# Nanobody candidates against Rhodobacterales acetolactate synthase

The target is acetolactate synthase from Rhodobacterales, possibly only one domain of it, and the binder is a nanobody; residues are numbered sequentially along each chain.

Target sequence: MPSGQEISFYDVVEDADAHEGGLWRYRFLTPGISRDGGTVPVETALADIEALCGTFVVADLGRFDVAPDRVVITFMDRPVVFGQATPEATQFFEAFLIEDGKCIWEGF

Starting nanobody sequence: EVQLVESGGGQVETGGSLRLSCQASGSLDDIIMIAWFRQRPGKEREFVATIFIDDDTKTYGSSVKGRFTISRDNAKSTVYLQMNSLKPEDTAVYYCYAFGNYGQSWGQGTQVTVSS

Modelled complex:
Amino acid sequence: MPSGQEISFYDVVEDADAHEGGLWRYRFLTPGISRDGGTVPVETALADIEALCGTFVVADLGRFDVAPDRVVITFMDRPVVFGQATPEATQFFEAFLIEDGKCIWEGF
Amino acid sequence: EVQLVESGGGQVETGGSLRLSCQASGSLDDIIMIAWFRQRPGKEREFVATIFIDDDTKTYGSSVKGRFTISRDNAKSTVYLQMNSLKPEDTAVYYCYAFGNYGQSWGQGTQVTVSS
């Protein structure tokens, strides 16, 4: 069912000022979303993001005594320095509320 | 790229135990974590337990913590889920999941049925 694209975990960025209950940004490298030769359309990439939240992200959050109540999952077609504008990079993201080990799409 | 084969499912009475196995067919060196998920009848798939390959960190869902134990045998490329004190609510199809450098993989699932 998933897109079958290659997905690599890149990092987690803690955004301490973004939300009172905590917000972490899980970033993944996904060359397939690139506008310069990628074959994964945006709607498919967003479905992959939702699936990753319910699987990898939920499991990873379990490692920490203090975990955020929100996450943003980002796909990047190349490494991006967080906080810098990188207009040549293709990036897709979605935000989720984490409730009792479950991901709830926030739509923001 | 990594194939996963689950085994060890079956029927057991309330209070009983089962051990599930998940054998990976590829190199574990490319795997970040292996996890168990389950899908109860009429419910969404839910997290059960995970083990991280590089540091052996283990985590559990709140409904199974204290009753289920995840472990691994590197020589057999196998991850186990020991399920003790089973309840009818644990009846589900249990899926093995792996995430690694080149993506994610799911097993085909194994049925666990806990009778009263």
């Amino acid at each position: 069912m998933p897109s079958g694209q290659e997905i690599s975990f890149y990092d987690v960025v803690e955004d301490a000022d973004a939300h009172e209950g905590g917000l972490w940004r899980y970033r993944f490298l996904t060359p397939g979303i690139s506008r310069d030769g990628g074959t994964v359309p945006v709607e498919t990439a967003l479905a992959d993001i939702e699936a990753l939240c319910g699987t990898f992200v939920v499991a990873d959050l379990g490692r920490f005594d203090v975990a955020p109540d929100r996450v943003v999952i980002t796909f990047m077609d190349r490494p991006v320095v967080f906080g810098q504008a990188t207009p040549e990079a293709t990036q897709f993201f979605e935000a989720f509320l984490i409730e009792d080990g479950k991901c709830i799409w926030e739509g923001f | 790229e990594v194939q996963l084969v689950e085994s060890g499912g079956g029927q057991v009475e309330t209070g009983g135990s089962l051990r599930l196995s998940c054998q990976a067919s590829g190199s574990l060196d490319d795997i970040i974590m292996i996890a168990w998920f389950r899908q109860r009848p009429g419910k969404e798939r839910e997290f059960v337990a995970t083990i991280f390959i590089d540091d052996d960190t283990k985590t559990y869902g709140s409904s199974v913590k204290g009753r289920f134990t995840i472990s691994r045998d590197n020589a057999k490329s196998t991850v186990y889920l020991q399920m003790n004190s089973l309840k009818p609510e644990d009846t589900a199809v249990y899926y093995c999941y792996a995430f690694g450098n080149y993506g994610q993989s799911w097993g085909q699932g194994t049925q666990v049925t806990v009778s009263s």

Every structure and every binding outcome on this page is computed, and none has been measured.

1. The first candidate carries T57S, a replacement in CDR2 of the binder. In the starting design, T57 rests against the target's R63, a helix residue with a long, positively charged side chain. T57S: predicted binding holds steady versus the best design so far. S57 makes only slight contact with R63. Serine keeps threonine's hydroxyl and loses a methyl group, so the change is small, and the lost contact was probably worth little. The starting design stays in place.

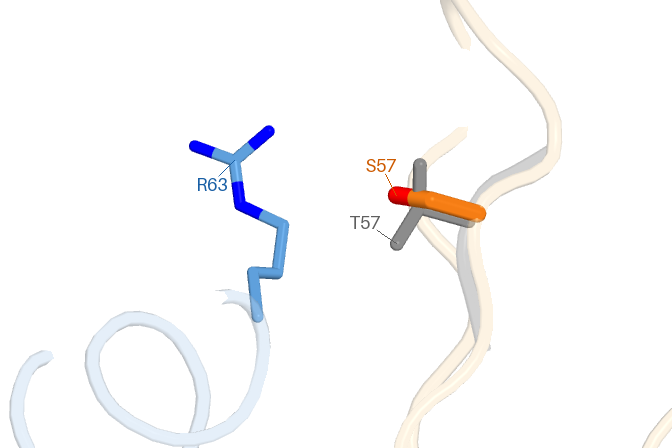
T57S in close-up, with the old side chain in gray, the new one in orange and the target's R63 in blue. Here and below, any dashes link polar atoms that lie close in one sampled model; the discussion ignores those that don't recur across predictions.

2. This candidate makes two replacements in CDR2, F52W and D55W. F52 lies against D60 and R63 of the target, and D55 forms a salt bridge with R63. Engineered into the best design so far, the F52W and D55W pair is predicted to loosen binding to the target. The model does not settle on a reliable placement for this candidate, so its new contacts cannot be read. One plausible cost is the loss of D55's negative charge opposite R63, since tryptophan cannot replace a salt bridge. The two changes come together, so neither can be blamed alone. Neither is carried forward.

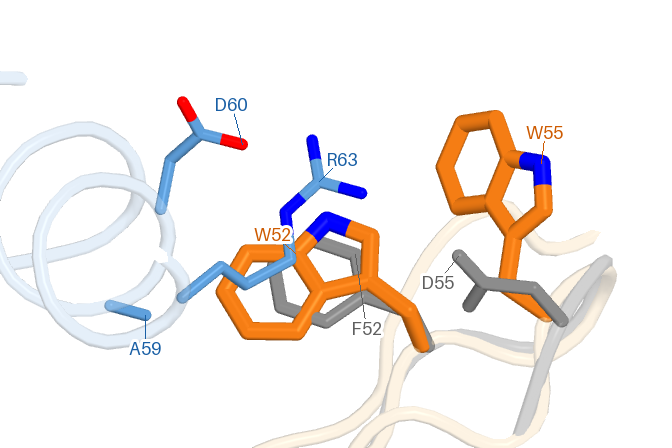
F52W and D55W laid onto the earlier design's pose, with target residues A59, D60 and R63.

3. Here the replacement is Y102R, in CDR3. Y102 sits at the edge of the interface, where it only grazes E6 and I7 in a loop of the target. With Y102R, predicted binding comes out about equal to that of the best design so far. R102 grazes the same two residues. Arginine's positive charge could in principle attract the acidic E6, but no salt bridge appears in the model, which may be why nothing is gained. The starting design remains the reference.

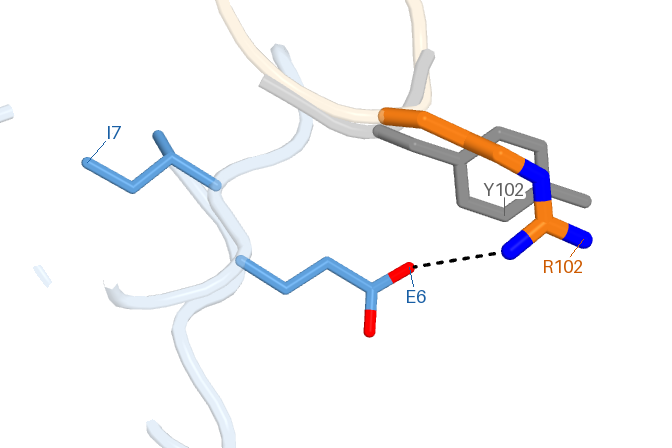
Y102R in close-up, with target residues E6 and I7.

4. Position 57 in CDR2 is changed again, this time with T57E. As before, T57 rests against the target's R63. Predicted binding of this binder to the target, given T57E, stays level. E57 also lies against R63, and the binder's M33 in CDR1 gains contact with the target's D60. An acid facing an arginine might be expected to help, but the model shows no salt bridge here, so the charge seems to bring little. T57E is not kept.

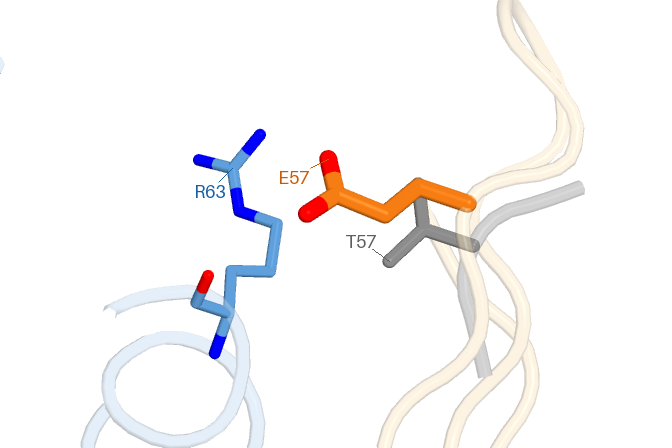
T57E in close-up, with the target's R63.

5. The next replacement is T59A, also in CDR2. T59 lies against G62 and R63 on the target's helix, and no hydrogen bond from it is seen. Shown here is the binder carrying T59A, which is predicted to outperform the best design so far in binding the target. A59 touches the same two residues, so the contacts themselves do not explain the gain. A tentative reading is that a hydroxyl with no partner is a small burden in a packed spot, and alanine removes it. T59A is carried forward.

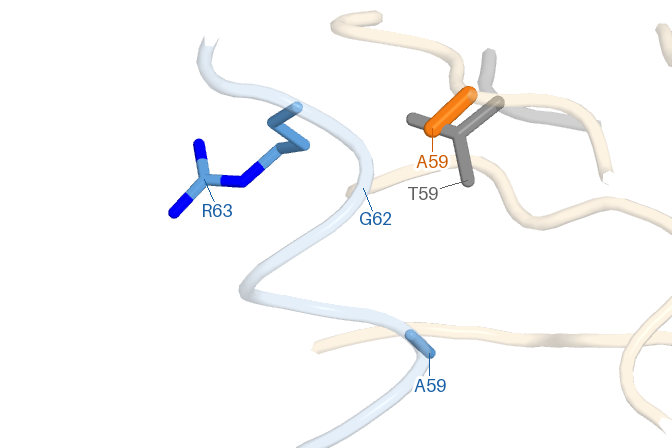
T59A in close-up, with target residues A59, G62 and R63.

6. This candidate carries Y97T, in CDR3. Y97 packs against the target's T55, a helix residue, and hydrogen-bonds to it. The Y97T change seems to hurt, and the predicted loss is large. T97 makes no lasting contact with the target. The binder's Q104 moves in to touch T55 and hydrogen-bond to it, while the salt bridge between the binder's D55 and the target's R63 disappears. Threonine still has a hydroxyl but is much smaller than tyrosine, so it probably cannot fill the space or reach T55. The best design so far remains the one with T59A.

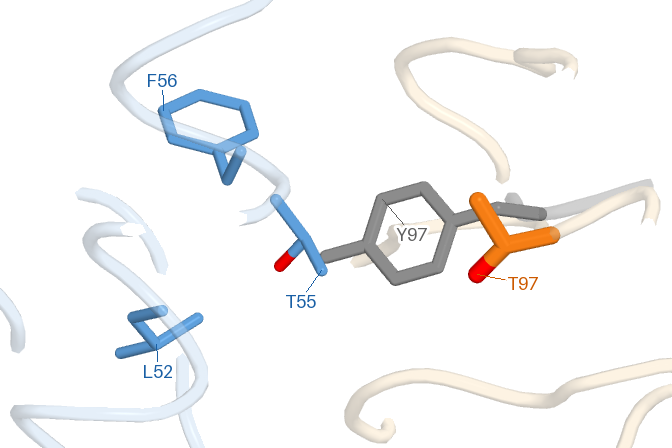
Y97T in close-up, with target residues L52, T55 and F56.

7. Two neighboring CDR2 positions change together, T57S and K58T. In the design with T59A, T57 only skims the target's R63, and K58 has no lasting contact with the target. T57S with K58T: predicted binding improves over the best design so far. S57 now hydrogen-bonds to R63, T58 comes close enough to graze it, and the binder's F52 gains contact with the target's F56. The salt bridge from D55 to R63 is lost. Removing a lysine near the positively charged R63 may relieve some repulsion, though the pair does not show which replacement matters. T57S alone made no difference in the starting design, but that was a different background. Both replacements are carried forward.

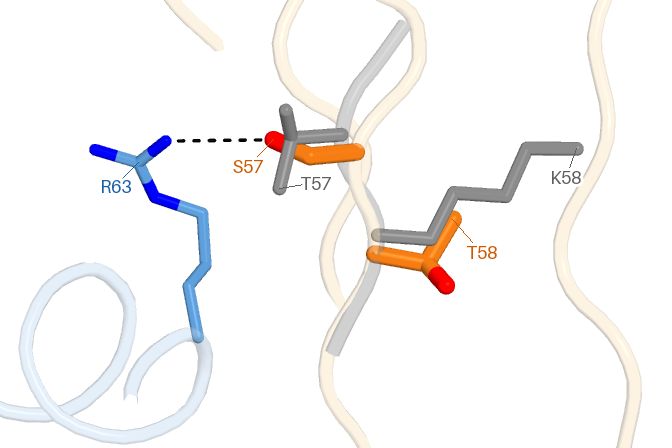
T57S and K58T in close-up, with the target's R63.

8. Y97M and F99I are made together in CDR3. Y97 packs against and hydrogen-bonds to the target's T55, while F99 is buried among I7, F9, F28, L52 and F56 of the target. Engineered into the best design so far, the Y97M and F99I pair is predicted to loosen binding to the target by a large margin. The model gives no dependable placement, so there are no new contacts to interpret. Both replacements remove an aromatic ring from the middle of the interface, which probably weakens the packing there. Their separate shares cannot be told from this candidate. Neither is kept.

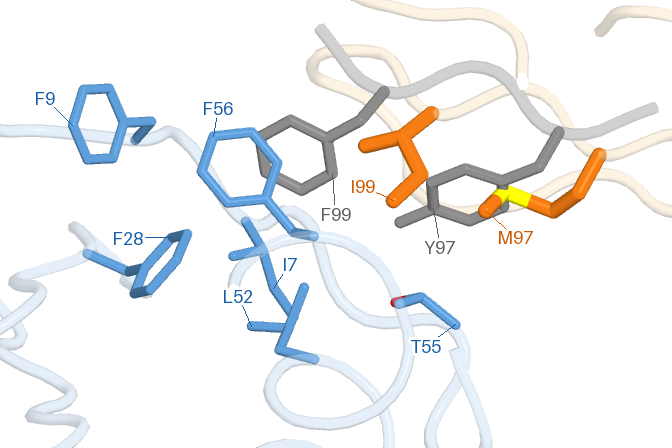
Y97M and F99I in close-up, with target residues I7, F9, F28, L52, T55 and F56.

9. Y97M is now made alone. Y97 has the same role as before, packing against the target's T55 and hydrogen-bonding to it. With Y97M, predicted binding comes out weaker than for the best design so far. M97 still packs against T55 but makes no hydrogen bond to it. The binder's Q104 picks up a hydrogen bond to T55, and F52 loses its contact with the target's F56. Methionine is long enough to touch T55 but has neither tyrosine's ring nor its hydroxyl, which likely accounts for the loss. Tyrosine stays at 97.

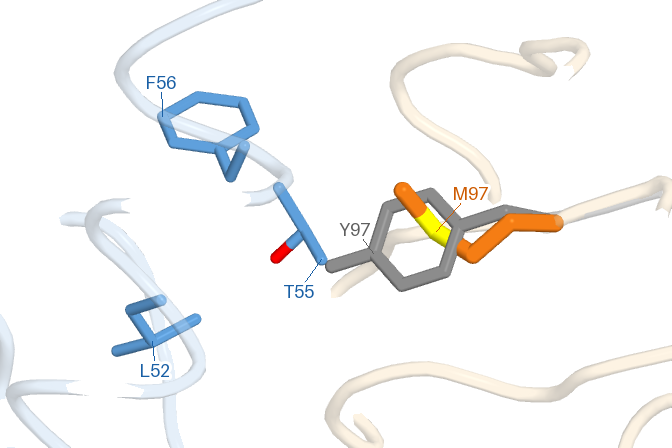
Y97M in close-up, with target residues L52, T55 and F56.

10. This candidate carries F52T, in CDR2. F52 spreads over three residues of the target's helix, F56, D60 and R63. Predicted binding of this binder to the target, given F52T, drops. T52 hydrogen-bonds to R63 and touches it, but contact with F56 and D60 is gone. The binder's M33 gains contact with the target's A59 and D60. Threonine is much smaller than phenylalanine, and one new hydrogen bond probably does not repay the lost aromatic surface. F52 is retained.

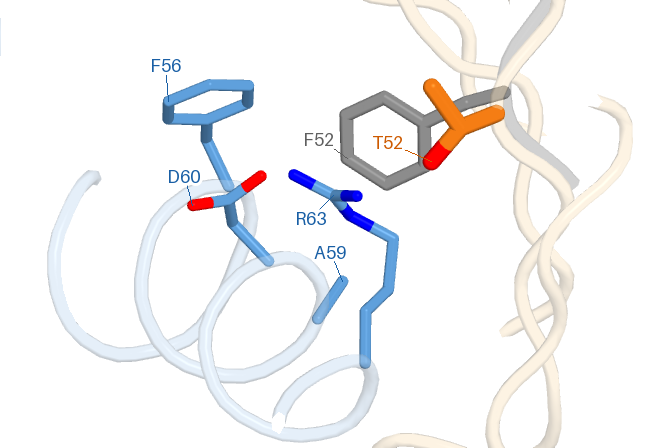
F52T in close-up, with target residues F56, A59, D60 and R63.

11. Two CDR3 positions change together, G100L and Y102K. In the best design so far, G100 and Y102 each make only marginal contact with the target's I7. Shown here is the binder carrying both replacements, which is predicted to outperform the best design so far in binding the target. K102 packs against the target's E6 and forms a salt bridge with it. L100 makes no lasting contact, the backbones of the binder's G103 and the target's I7 become hydrogen-bonded, and F47 loses contact with the target's V58. The opposite charges of K102 and E6 offer a likely reason, but G100L may contribute through the shape of the loop. Both replacements are carried forward.

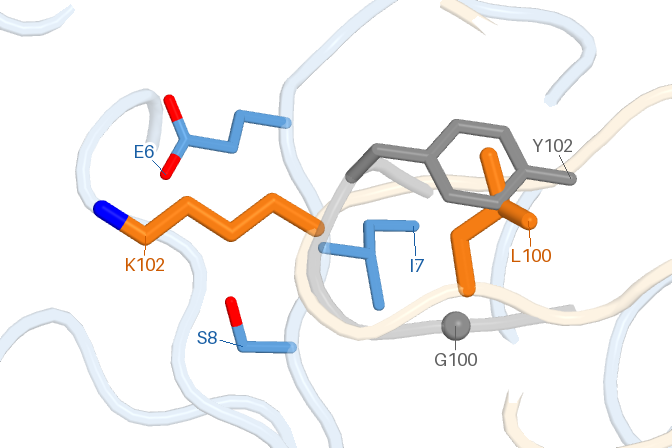
G100L and Y102K in close-up, with target residues E6, I7 and S8.

12. The replacement here is N101K, in CDR3. N101 meets the target through its backbone, which hydrogen-bonds to S8 on a strand. The N101K change seems to do nothing to predicted binding. K101 makes the same backbone hydrogen bond to S8. Because the bond does not come from the side chain, swapping that side chain probably leaves it undisturbed. The best design so far keeps N101.

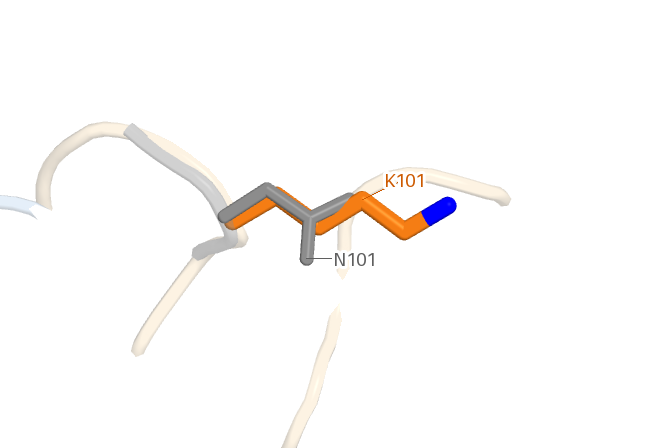
N101K in close-up, where no target residue is close enough to be drawn.

13. F99Y adds a single hydroxyl to a CDR3 side chain. F99 is packed among F9, F28, L52 and F56 of the target, a strongly hydrophobic setting. F99Y: predicted binding deteriorates sharply versus the best design so far. Y99 hydrogen-bonds to the backbone of F9 and still touches F9 and F56, but it loses F28 and L52. The binder's F47 regains contact with the target's V58. A polar hydroxyl is poorly suited to a greasy pocket, and the new hydrogen bond does not appear to cover the cost. Phenylalanine stays at 99.

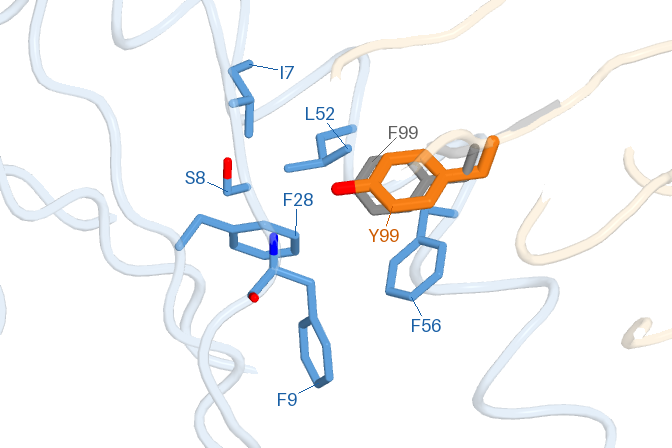
F99Y in close-up, with target residues I7, S8, F9, F28, L52 and F56.

14. This candidate combines F52W in CDR2 with G103D in CDR3. F52 packs against F56, D60 and R63 of the target, and the backbone of G103 is hydrogen-bonded to that of I7. Engineered into the best design so far, the F52W and G103D pair is predicted to loosen binding to the target. W52 keeps all three of F52's contacts. D103 only brushes I7, and K102 takes over the backbone hydrogen bond there while losing its salt bridge with the target's E6. The binder's M33 loses F56, F47 gains V58, and N101 hydrogen-bonds to S8 without using its backbone. An added acid near E6 may be unfavorable on charge, but the pair leaves the cause open. Neither replacement is kept.

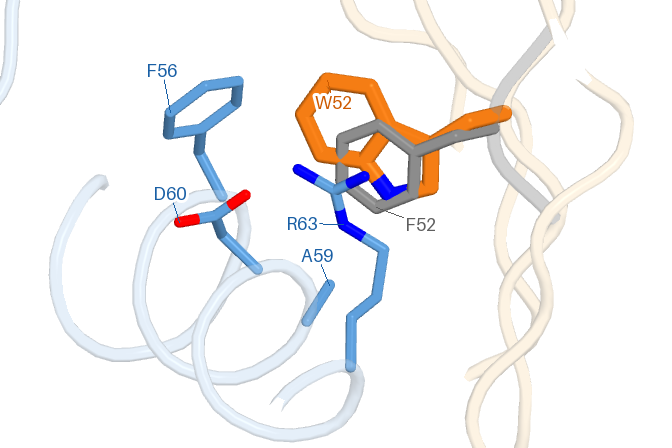
F52W in close-up, with target residues F56, A59, D60 and R63.

15. A59D and N101A are made together, one in CDR2 and one in CDR3. The binder's A59 lies against G62 and R63 of the target, and N101 offers its backbone hydrogen bond to S8. With A59D and N101A, predicted binding comes out far weaker than for the best design so far. A101 keeps the bond to S8. D59 still touches G62 but not R63, and S57 loses its hydrogen bond to R63. The binder's F52 shifts from the target's F56 to its A59, which M33 also touches, and F47 gains V58. A charged side chain in a tight spot, without a salt bridge to repay it, is a plausible burden, though the two changes are not separated. The best design so far is unchanged.

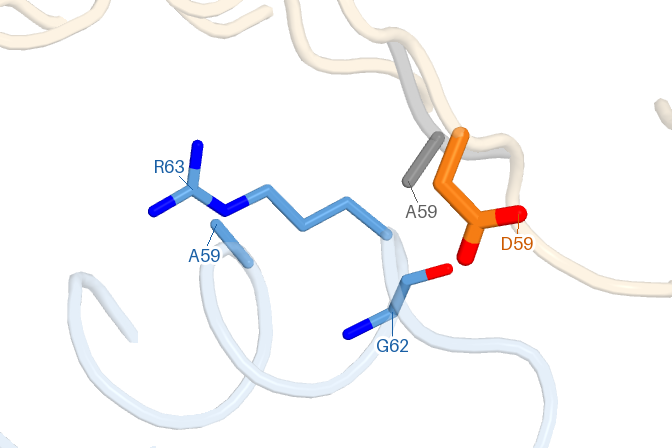
A59D in close-up, with target residues A59, G62 and R63.

16. T50S is a replacement in CDR2. T50 packs against the target's A59, near the middle of the helix surface. Predicted binding of this binder to the target, given T50S, stays level. The side chain of S50 hydrogen-bonds to the backbone of A59, M33 also gains contact with A59, and F47 gains V58. Serine gives up threonine's methyl group, and that lost packing may offset the new hydrogen bond. T50 is retained.

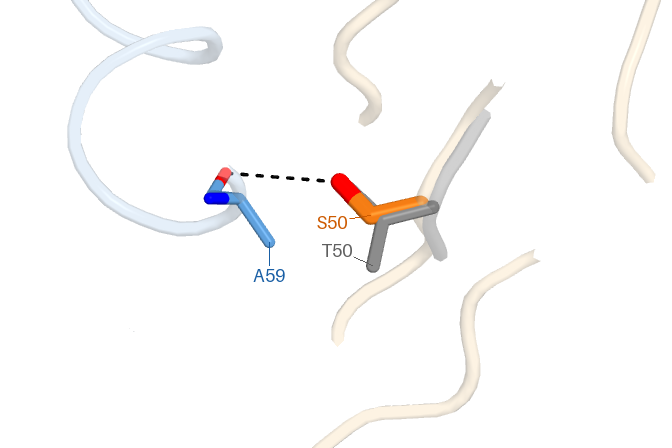
T50S in close-up, with the target's A59.

17. The binder's position 101 is tried with an acid, N101D. N101 still meets the target's S8 through a backbone hydrogen bond. Shown here is the binder carrying N101D, which is predicted to match the best design so far in binding the target. D101 keeps the backbone bond, while the neighboring K102 loses its salt bridge with the target's E6. Keeping the backbone contact probably matters more here than the identity of the side chain. N101D is not carried forward.

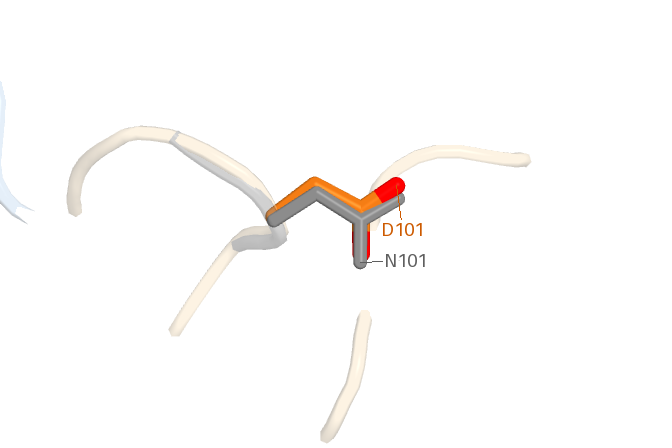
N101D in close-up, where no target residue is close enough to be drawn.

18. Q104I replaces a polar side chain near the end of CDR3. Q104 packs against the target's M1, at the start of the chain. The Q104I change seems to help predicted binding. I104 packs against both M1 and I7 of the target, and F99 also gains contact with I7, while the salt bridge between K102 and E6 is lost. Isoleucine is hydrophobic, as M1 and I7 are, so it probably suits this patch better than glutamine. Q104I is carried forward.

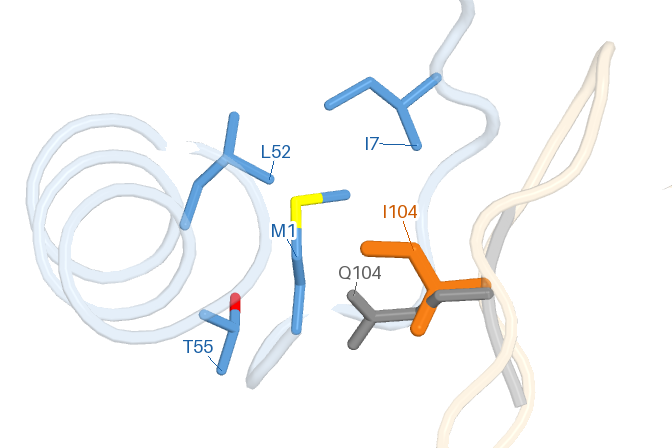
Q104I in close-up, with target residues M1, I7, L52 and T55.

19. F99L and G103Y are made together in CDR3. F99 packs among I7, F9, F28 and F56 of the target, and the backbones of G103 and the target's I7 are hydrogen-bonded. F99L with G103Y: predicted binding deteriorates by a wide margin versus the best design so far. The model finds no trustworthy placement, so the new contacts remain unknown. Leucine is hydrophobic but lacks the flat ring of phenylalanine, which may leave the pocket poorly filled. The bulky tyrosine at 103 could be equally to blame. Neither replacement is kept.

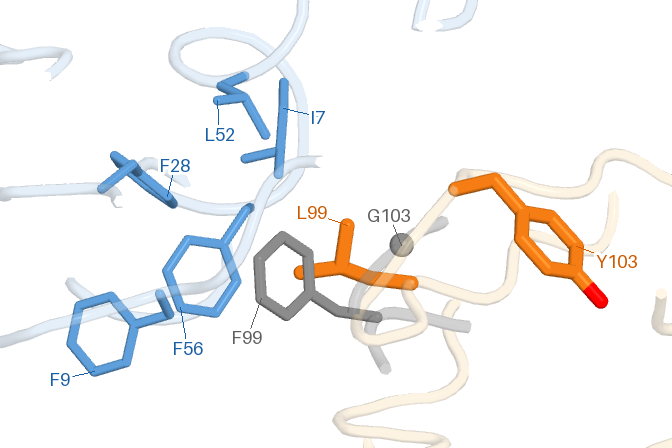
F99L and G103Y in close-up, with target residues I7, F9, F28, L52 and F56.

The best design overall is the one reached with Q104I. It carries T57S, K58T, T59A, G100L, Y102K and Q104I, and it is predicted to bind far better than the starting design, with a confidently modelled interface.

Final nanobody sequence: EVQLVESGGGQVETGGSLRLSCQASGSLDDIIMIAWFRQRPGKEREFVATIFIDDDSTAYGSSVKGRFTISRDNAKSTVYLQMNSLKPEDTAVYYCYAFLNKGISWGQGTQVTVSS

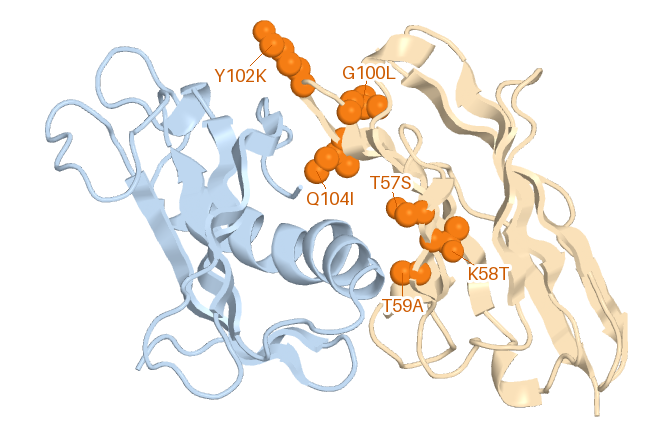
The whole final complex, with the target in pale blue, the binder in pale orange and the side chains that differ from the start as orange spheres.

## What this target wants from a binder

The predictions favor a binder that sets aromatic side chains into the hydrophobic parts of this site and keeps the residues around them small or well matched. The binder's F99 is the clearest case. It sits among I7, F9, F28 and F56 of the target, and tyrosine alone is predicted to be much worse there. Isoleucine and leucine appear only in pairs that also fare much worse, so the case against them is strong but not isolated.

Position 97 favors tyrosine, which both packs against the target's T55 and hydrogen-bonds to it. Threonine is too small and methionine lacks the hydroxyl, and both are predicted to lose binding. Position 52 favors a large aromatic over the target's F56, D60 and R63. Threonine is worse alone, while tryptophan is tested only in losing pairs and remains unsettled.

Around the target's G62 and R63, the predictions favor a small, uncharged residue at 59. Alanine is better than threonine, and aspartate belongs to a pair that does much worse. Position 57 tolerates threonine, serine and glutamate, and serine joins a gain only together with K58T. A salt bridge from D55 to R63 is not essential, because the final design lacks one.

At the loop end of the site, isoleucine at 104 suits the target's M1 and I7. Lysine at 102 can pair with E6, but its gain came with G100L, and later candidates hold or improve predicted binding without that salt bridge. Position 101 works through its backbone, so lysine and aspartate are both tolerated, and position 50 accepts serine as readily as threonine. Glycine at 103 is best left alone for now, since both of its replacements occur in losing pairs.

The main things to avoid are polar groups in the F99 pocket, short side chains at 52 and 97, and the assumption that a charge placed near R63 or E6 will pay for itself.